# Reshaping a Minibinder for Protein Yippee-like

Our target is Protein yippee-like: MGLSYNIYLNSSKIYGCKNCKTHLSNHDDIISRNFRGQHGKAYLFDNVVNVTESEPNERNMTTGRHIVRDIHCRQCKETVGWKYDKAYEASEKYKEGKFILEGELLCTVS

Our starting design is a 72-residue minibinder: NRKMELVREIMRLVKEGEVDDEKRHEIRRMIVELLGEEDEKRSTEAMYLLVSENYEKFTRLMREVAKKVASQ

The predicted pose of the binder on its target:
Amino acid sequence: MGLSYNIYLNSSKIYGCKNCKTHLSNHDDIISRNFRGQHGKAYLFDNVVNVTESEPNERNMTTGRHIVRDIHCRQCKETVGWKYDKAYEASEKYKEGKFILEGELLCTVS
Amino acid sequence: NRKMELVREIMRLVKEGEVDDEKRHEIRRMIVELLGEEDEKRSTEAMYLLVSENYEKFTRLMREVAKKVASQ
Repeated sequence: MGLSYNIYLNSSKIYGCKNCKTHLSNHDDIISRNFRGQHGKAYLFDNVVNVTESEPNERNMTTGRHIVRDIHCRQCKETVGWKYDKAYEASEKYKEGKFILEGELLCTVS
Repeated sequence: NRKMELVREIMRLVKEGEVDDEKRHEIRRMIVELLGEEDEKRSTEAMYLLVSENYEKFTRLMREVAKKVASQ
């Protein structure tokens, strides 16, 4: 599994957990800003760090059936989004392995 | 043929200015019909480039698809 330590990102713009500021992803890793989460705007990211993943679970979304894992900040345990494990619709397969972070649960770090 | 019509229409929609959500939805449906399961790799790449709004690379990929379709 992964190492038991936080990764510190070093880029011009970094997003972190709103609660504890732990780094989660780089601005440059945003794939799309045109997603919606449970609490408003959400962002699709190519890569996310410093999270733990729940067990996979099936969800029927407006874009079809998916298998997802909730992701939680590793430091403070707050839920911050989810990871797409599988998308059953051909048009949605680009999401596989990618992450959603909820905009309301993010903050800009430095 | 139908595939060439799809490729041309996809490229026209991207060229006509801002690609809003309605256009993206329409383009995604055409990509599925054009590439579908027969070329899942290119279909997935096209979707990724479209969603990330990388229209330069998207158009380049569609030109490659057009050449392949024309050779059939």

The site has two parts. One is a short target helix running through Ala90, Ser91, Glu92, Lys93 and Tyr94. The other is a set of target loops carrying Ile31, Asn34, Asp46 and Thr63, alongside Lys98 on a strand. The binder meets this surface mainly with its second and third helices.

Every structure and binding effect here is a computer prediction, not a measurement. All swaps are in the binder, and we compare each mutant with the parent sequence, meaning the best design so far.

## Mutant 1

We change arginine 28 to leucine, glutamate 40 to glutamine and threonine 44 to valine. Arg28 forms a salt bridge with target Glu92, while Glu40 and Thr44 rest against target Lys93 and Tyr94, respectively.

Provided these swaps are present, the binder's hold is predicted to tighten, and this becomes the parent sequence. Leu28 grazes target Ser91 and Tyr94, Val44 grazes Lys93 and Tyr94, and Gln40 has no lasting partner. Binder Val32 gains target Ala90, and binder Tyr48 gains Asp46. Perhaps nonpolar neighbors for Tyr94 outweigh the lost salt bridge.

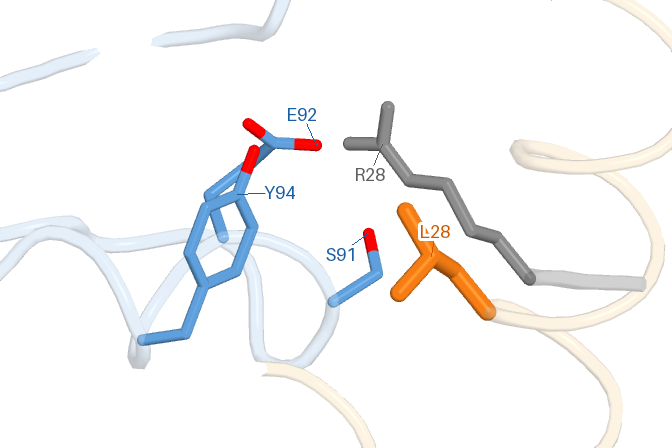
Arginine 28 (old side chain, gray) to leucine (new, orange), with target Ser91, Glu92 and Tyr94 in blue. Each close-up shows one of several predicted models, with close polar atoms joined by dashes; a bond that most other predictions lack is treated as absent in the text.

## Mutant 2

Next come aspartate 21 to phenylalanine and tyrosine 48 to tryptophan. Asp21 brushes target Asn34. Tyr48, on the third helix, lies against target Ile31, Asp46 and Lys98, hydrogen-bonding to Asp46.

If these swaps go ahead, the parent sequence is expected to be by far the better binder. Phe21 reaches target Thr63, and binder Arg24 hydrogen-bonds to the backbone of target Asn34. Trp48 keeps tyrosine's neighbors but loses its hydrogen bond, which may cost more than those gains repay.

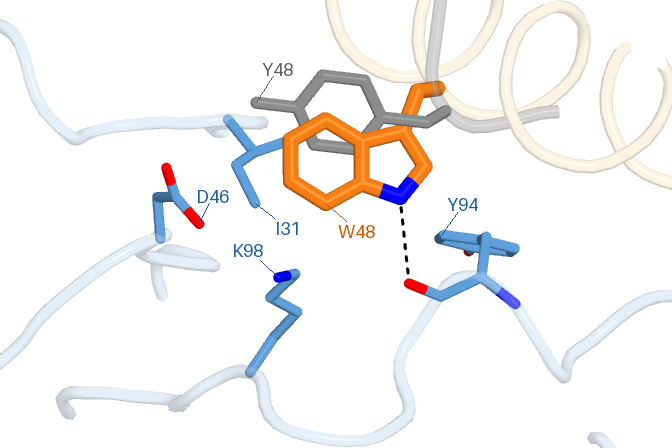
Tyrosine 48 to tryptophan, with target Ile31, Asp46, Tyr94 and Lys98.

## Mutant 3

Now take valine 44 to leucine and tyrosine 48 to proline. Val44 lightly touches target Lys93 and Tyr94, and Tyr48 bonds to target Asp46.

The predicted effect on binding is detrimental. Leu44 touches what valine did, and binder Glu53 hydrogen-bonds to target Asn34. Pro48 trades tyrosine's partners for target Tyr94. Proline has no hydroxyl for Asp46 and tends to disturb helices, so either could contribute.

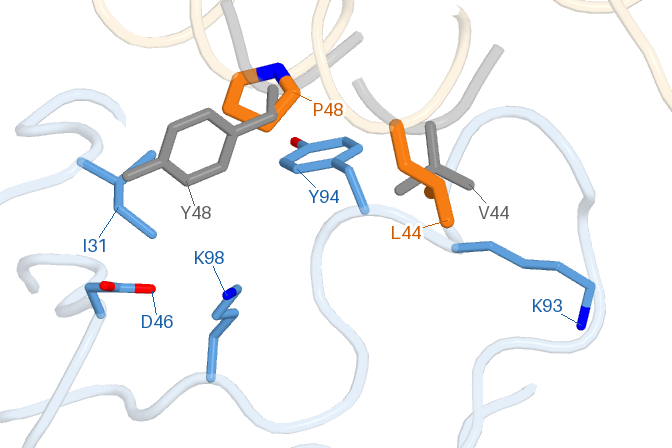
Tyrosine 48 to proline and valine 44 to leucine, with target Ile31, Asp46, Lys93 and Tyr94.

## Mutant 4

This mutant combines valine 44 to leucine, methionine 47 to leucine and tyrosine 48 to lysine. On the target, Val44 skims Lys93 and Tyr94, Met47 covers Ser91 and Tyr94, and Tyr48 spans Ile31, Asp46 and Lys98.

Versus the parent sequence, this is predicted to be a much weaker binder. No reliable bound arrangement emerges, so contacts cannot tell us why.

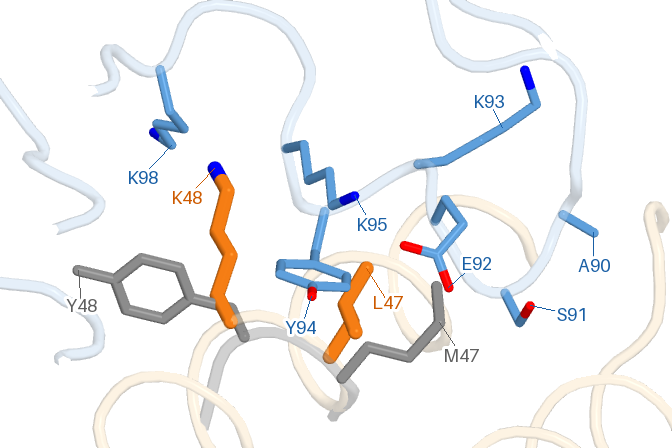
Tyrosine 48 to lysine and methionine 47 to leucine, overlaid on the parent's pose near target Ser91, Tyr94 and Lys98.

## Mutant 5

Consider valine 32 to leucine with valine 44 to isoleucine. Val32, on the second helix, sits against target Ala90 and Ser91, while Val44 just reaches Lys93 and Tyr94.

The computed effect on binding, judged against the parent sequence, is a large reduction. The binder's placement becomes uncertain. Both side chains grow by a carbon, so crowding against the target helix is plausible.

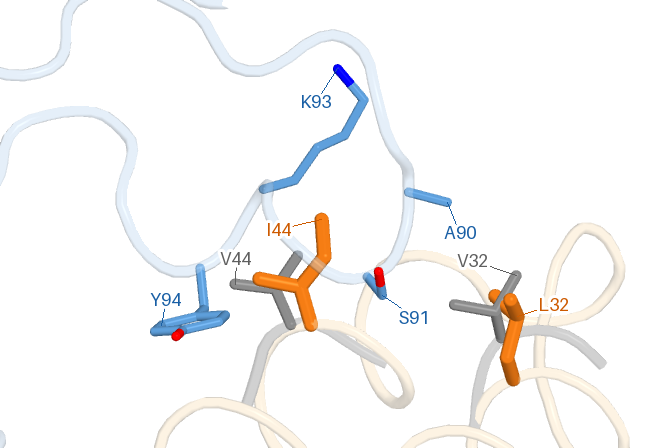
Valine 32 to leucine and valine 44 to isoleucine, with target Ala90, Ser91, Lys93 and Tyr94.

## Mutant 6

Here we swap arginine 29 to lysine. Arg29, on the second helix, has no consistent target partner.

With this swap, the model suggests, the binder may well bind about as before, and we keep the parent sequence. Lys29 brushes target Ser91, and binder Glu53 hydrogen-bonds to target Asn34. Keeping the charge at a peripheral position probably disturbs little.

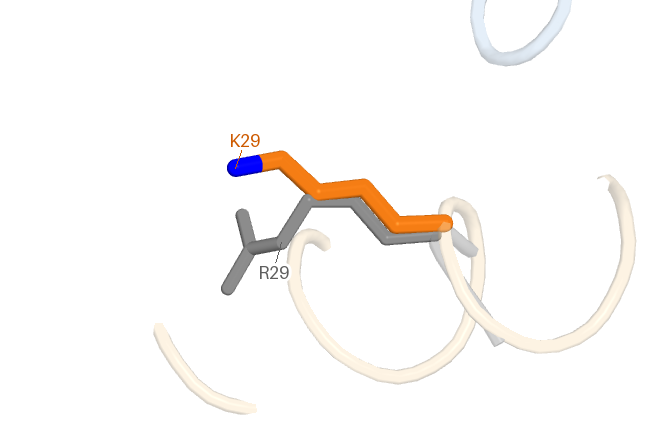
Arginine 29 to lysine, with no target residue near enough to draw.

## Mutant 7

We turn to leucine 28 to phenylalanine, serine 52 to asparagine and glutamate 53 to glutamine. On the target, Leu28 grazes Ser91 and Tyr94, Ser52 rests on Ile31, and Glu53, from a binder loop, brushes Asn34.

Provided these swaps are present, the predicted hold loosens sharply. We get no trustworthy complex, so excess bulk at 28 or 52 is only a guess.

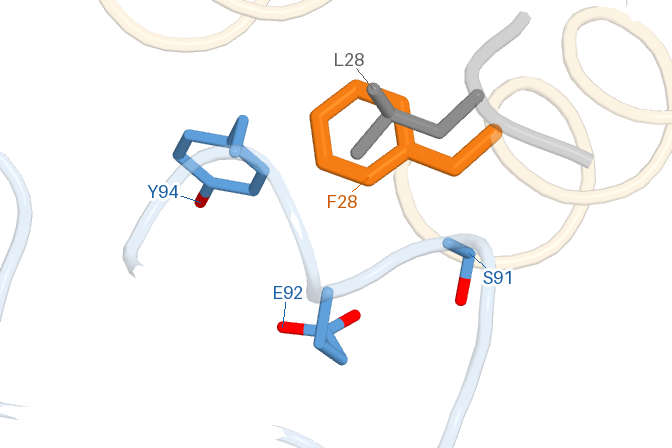
Leucine 28 to phenylalanine, with target Ser91, Glu92 and Tyr94.

## Mutant 8

Now leucine 28 to phenylalanine joins valine 32 to aspartate and tyrosine 48 to histidine. Leu28 and Val32 face the target helix around Ser91, and Tyr48 bonds to target Asp46.

If these swaps go ahead, the parent sequence is expected to bind far better. The model cannot place this mutant with confidence. Burying a charge against target Ala90 could be costly, though either ring swap might also hurt.

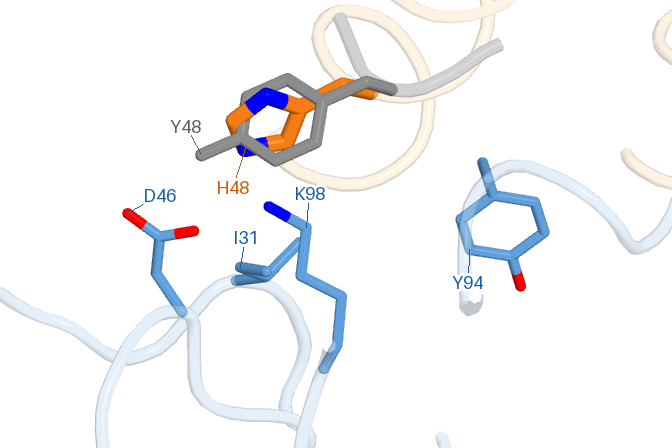
Tyrosine 48 to histidine, with target Ile31, Asp46, Tyr94 and Lys98.

## Mutant 9

Our swaps are arginine 24 to lysine, methionine 47 to glutamate and glutamate 53 to aspartate. Arg24 and Glu53 both skim target Asn34, while Met47 lies against Ser91 and Tyr94.

The modelled effect on binding is severely detrimental, and the bound geometry is unresolved. One possibility is that glutamate's charge sits poorly beside the ring of target Tyr94.

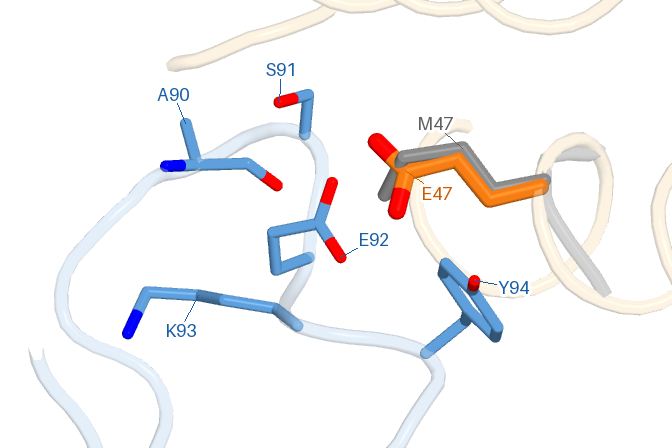
Methionine 47 to glutamate, overlaid on the parent's pose beside target Ala90 through Tyr94.

## Mutant 10

Here we swap glutamine 40 to glutamate, the starting residue. Gln40, on the third helix, makes no lasting target contact.

Versus the parent sequence, this mutant is predicted to be the stronger binder, and we carry it forward. Glu40 only grazes target Lys93, but opposite charges attract at a distance, which may explain the gain. This also suggests that our first mutant owes its advantage to Leu28, Val44 or both.

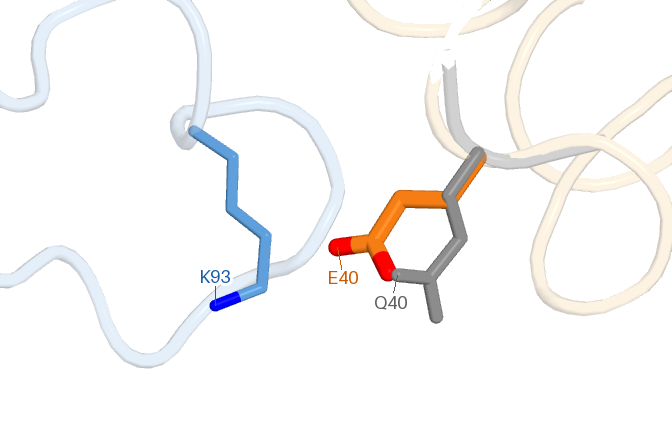
Glutamine 40 to glutamate, with target Lys93.

## Mutant 11

Now take valine 32 to alanine and methionine 47 to alanine. Val32 contacts target Ala90 and Ser91, and Met47 contacts Ser91 and Tyr94.

The computed effect on binding, judged against the parent sequence, is an improvement, so both alanines stay. Ala32 keeps its partners, Ala47 keeps Tyr94, and binder Val44 now settles against target Lys93 and Tyr94. Smaller side chains may let the helices sit closer, though we cannot credit either swap alone.

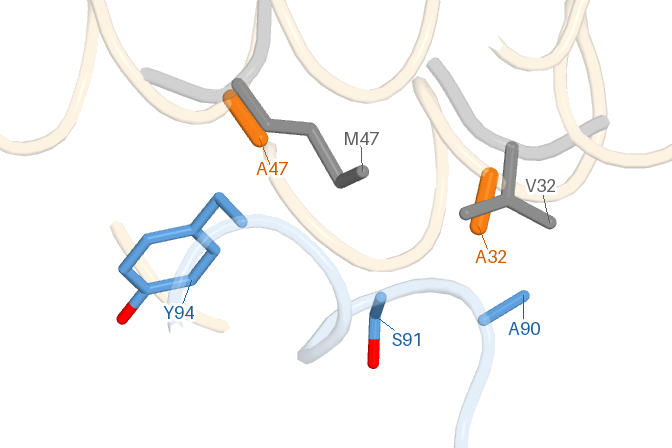
Valine 32 and methionine 47 to alanine, with target Ala90, Ser91 and Tyr94.

## Mutant 12

We change arginine 24 to lysine, alanine 32 to isoleucine and glutamate 40 to lysine. On the target, Arg24 now leans on Asn34, Ala32 meets Ala90 and Ser91, and Glu40 grazes Lys93.

With these swaps, the prediction goes, the binder may well bind far less avidly. No dependable placement emerges. Isoleucine could crowd the target helix, and Lys40 could repel target Lys93.

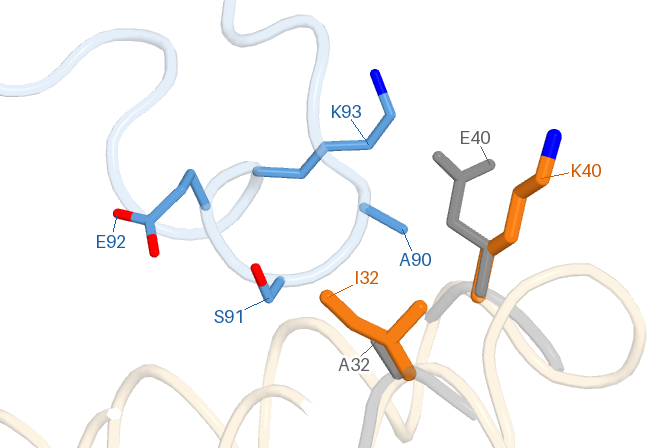
Alanine 32 to isoleucine and glutamate 40 to lysine, overlaid on the parent's pose beside target Ala90 through Lys93.

## Mutant 13

Next come arginine 24 to threonine, serine 52 to isoleucine and glutamate 53 to glutamine. Arg24 rests on target Asn34, which Glu53 also brushes, and Ser52 sits against target Ile31.

Provided these swaps are present, the hold is expected to loosen greatly. The complex is too uncertain to read, but disturbing the contacts to Ile31 and Asn34 together may release that side of the interface.

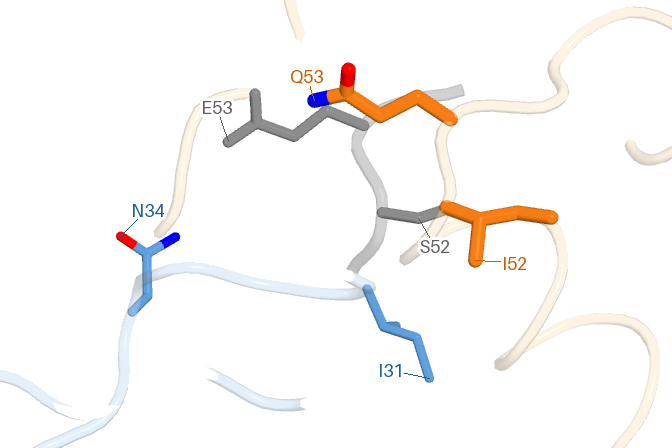
Serine 52 to isoleucine and glutamate 53 to glutamine, with target Ile31 and Asn34.

## Mutant 14

Consider serine 52 to leucine alone. Ser52, at the end of the third helix, lies against target Ile31.

If this swap goes ahead, the parent sequence is predicted to be much the better binder. Leu52 only just reaches Ile31, despite being larger and more hydrophobic. The likely lesson is that serine fits a space that leucine cannot.

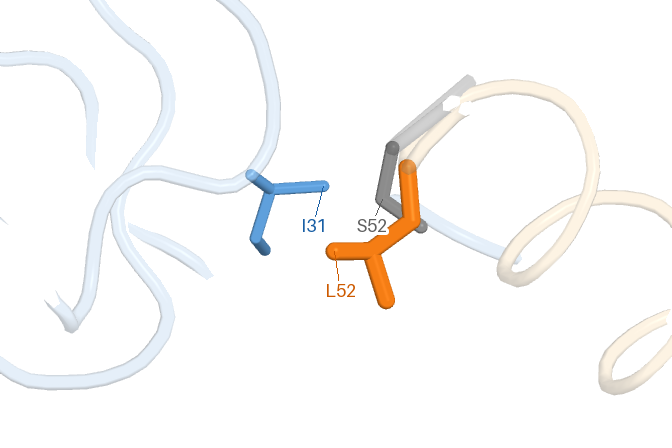
Serine 52 to leucine, with target Ile31.

## Mutant 15

We pair aspartate 21 to proline with valine 44 to methionine. Asp21 skims target Asn34, and Val44 rests against Lys93 and Tyr94.

The modelled effect on binding is strongly detrimental. Both new residues keep those contacts, and binder Arg24 adds a hydrogen bond to the backbone of target Asn34, so contacts do not explain the loss. Proline may strain the second helix, or flexible methionine may fit less well.

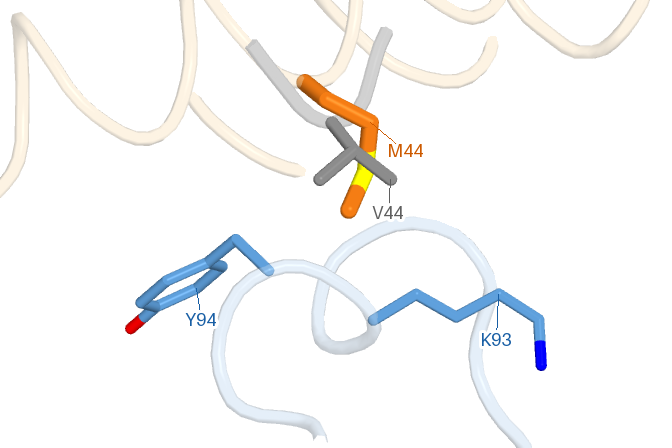
Valine 44 to methionine, with target Lys93 and Tyr94.

## Mutant 16

Our swaps are glutamate 40 to lysine and tyrosine 48 to lysine. Glu40 grazes target Lys93, while Tyr48 lies against Ile31 and hydrogen-bonds to Asp46.

Versus the parent sequence, this is predicted to be a far weaker binder. Lys48 keeps target Ile31 and forms a salt bridge with Asp46, but sits near target Lys98. Lys40 has no stable partner, and binder Val44 loses its packing against Lys93. Repulsion from the target's lysines may outweigh the new bridge.

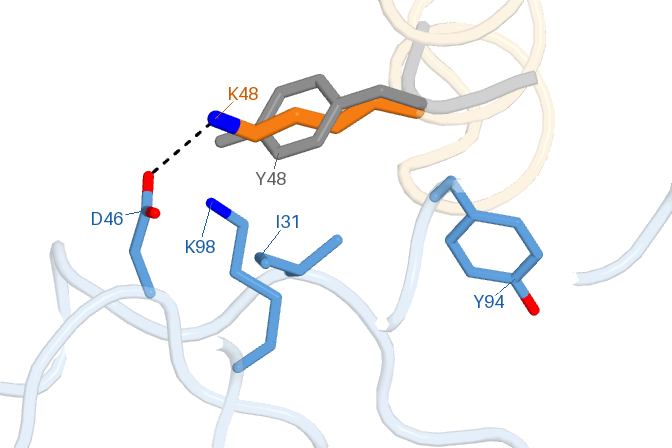
Tyrosine 48 to lysine, with target Ile31, Asp46, Tyr94 and Lys98.

## Mutant 17

We change arginine 24 to methionine, alanine 47 to isoleucine and serine 52 to alanine. The old residues contact target Asn34, Tyr94 and Ile31, respectively.

The computed effect on binding, judged against the parent sequence, is a steep reduction. There is no convincing complex to inspect. Branched isoleucine might crowd Tyr94, but losing arginine's charge or serine's hydroxyl could matter too.

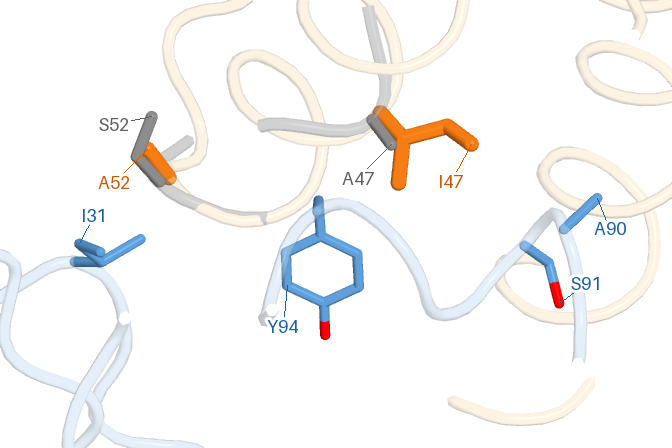
Alanine 47 to isoleucine and serine 52 to alanine, with target Ile31, Ala90, Ser91 and Tyr94.

## What this target wants

The best design overall is mutant 11: NRKMELVREIMRLVKEGEVDDEKRHEILRMIAELLGEEDEKRSVEAAYLLVSENYEKFTRLMREVAKKVASQ

It differs from the start by Leu28, Ala32, Val44 and Ala47. It is predicted to bind far better, and its interface is modelled with confidence.

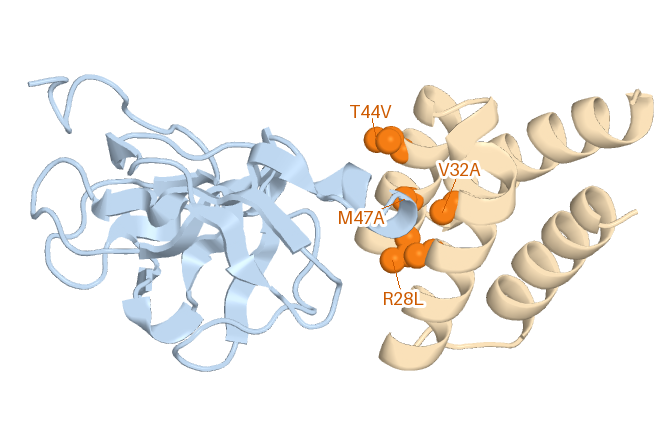
The final complex, with the target pale blue, the binder pale orange and side chains changed from the start as orange spheres.

Against the target helix, the predictions favor a compact, nonpolar face. Binder Leu28, Val44, Ala47 and Val51 gather around target Tyr94, while Ala32 meets Ala90 and Ser91. At binder position 40, near target Lys93, they prefer negatively charged glutamate to neutral glutamine.

Against the target loops, they favor binder Tyr48, whose ring and hydroxyl suit Ile31 and Asp46, along with small, polar Ser52 beside Ile31 and Arg24 against Asn34.

They disfavor leucine at 52 most directly. The other warnings come from combined swaps and are less certain: avoid extra bulk at 28, 32, 44 and 47, acidic residues at 32 and 47, lysine at 40 and 48, and proline in the contacting helices. Above all, the predictions favor a close fit with compatible charges, which a bigger side chain or an extra hydrogen bond does not guarantee.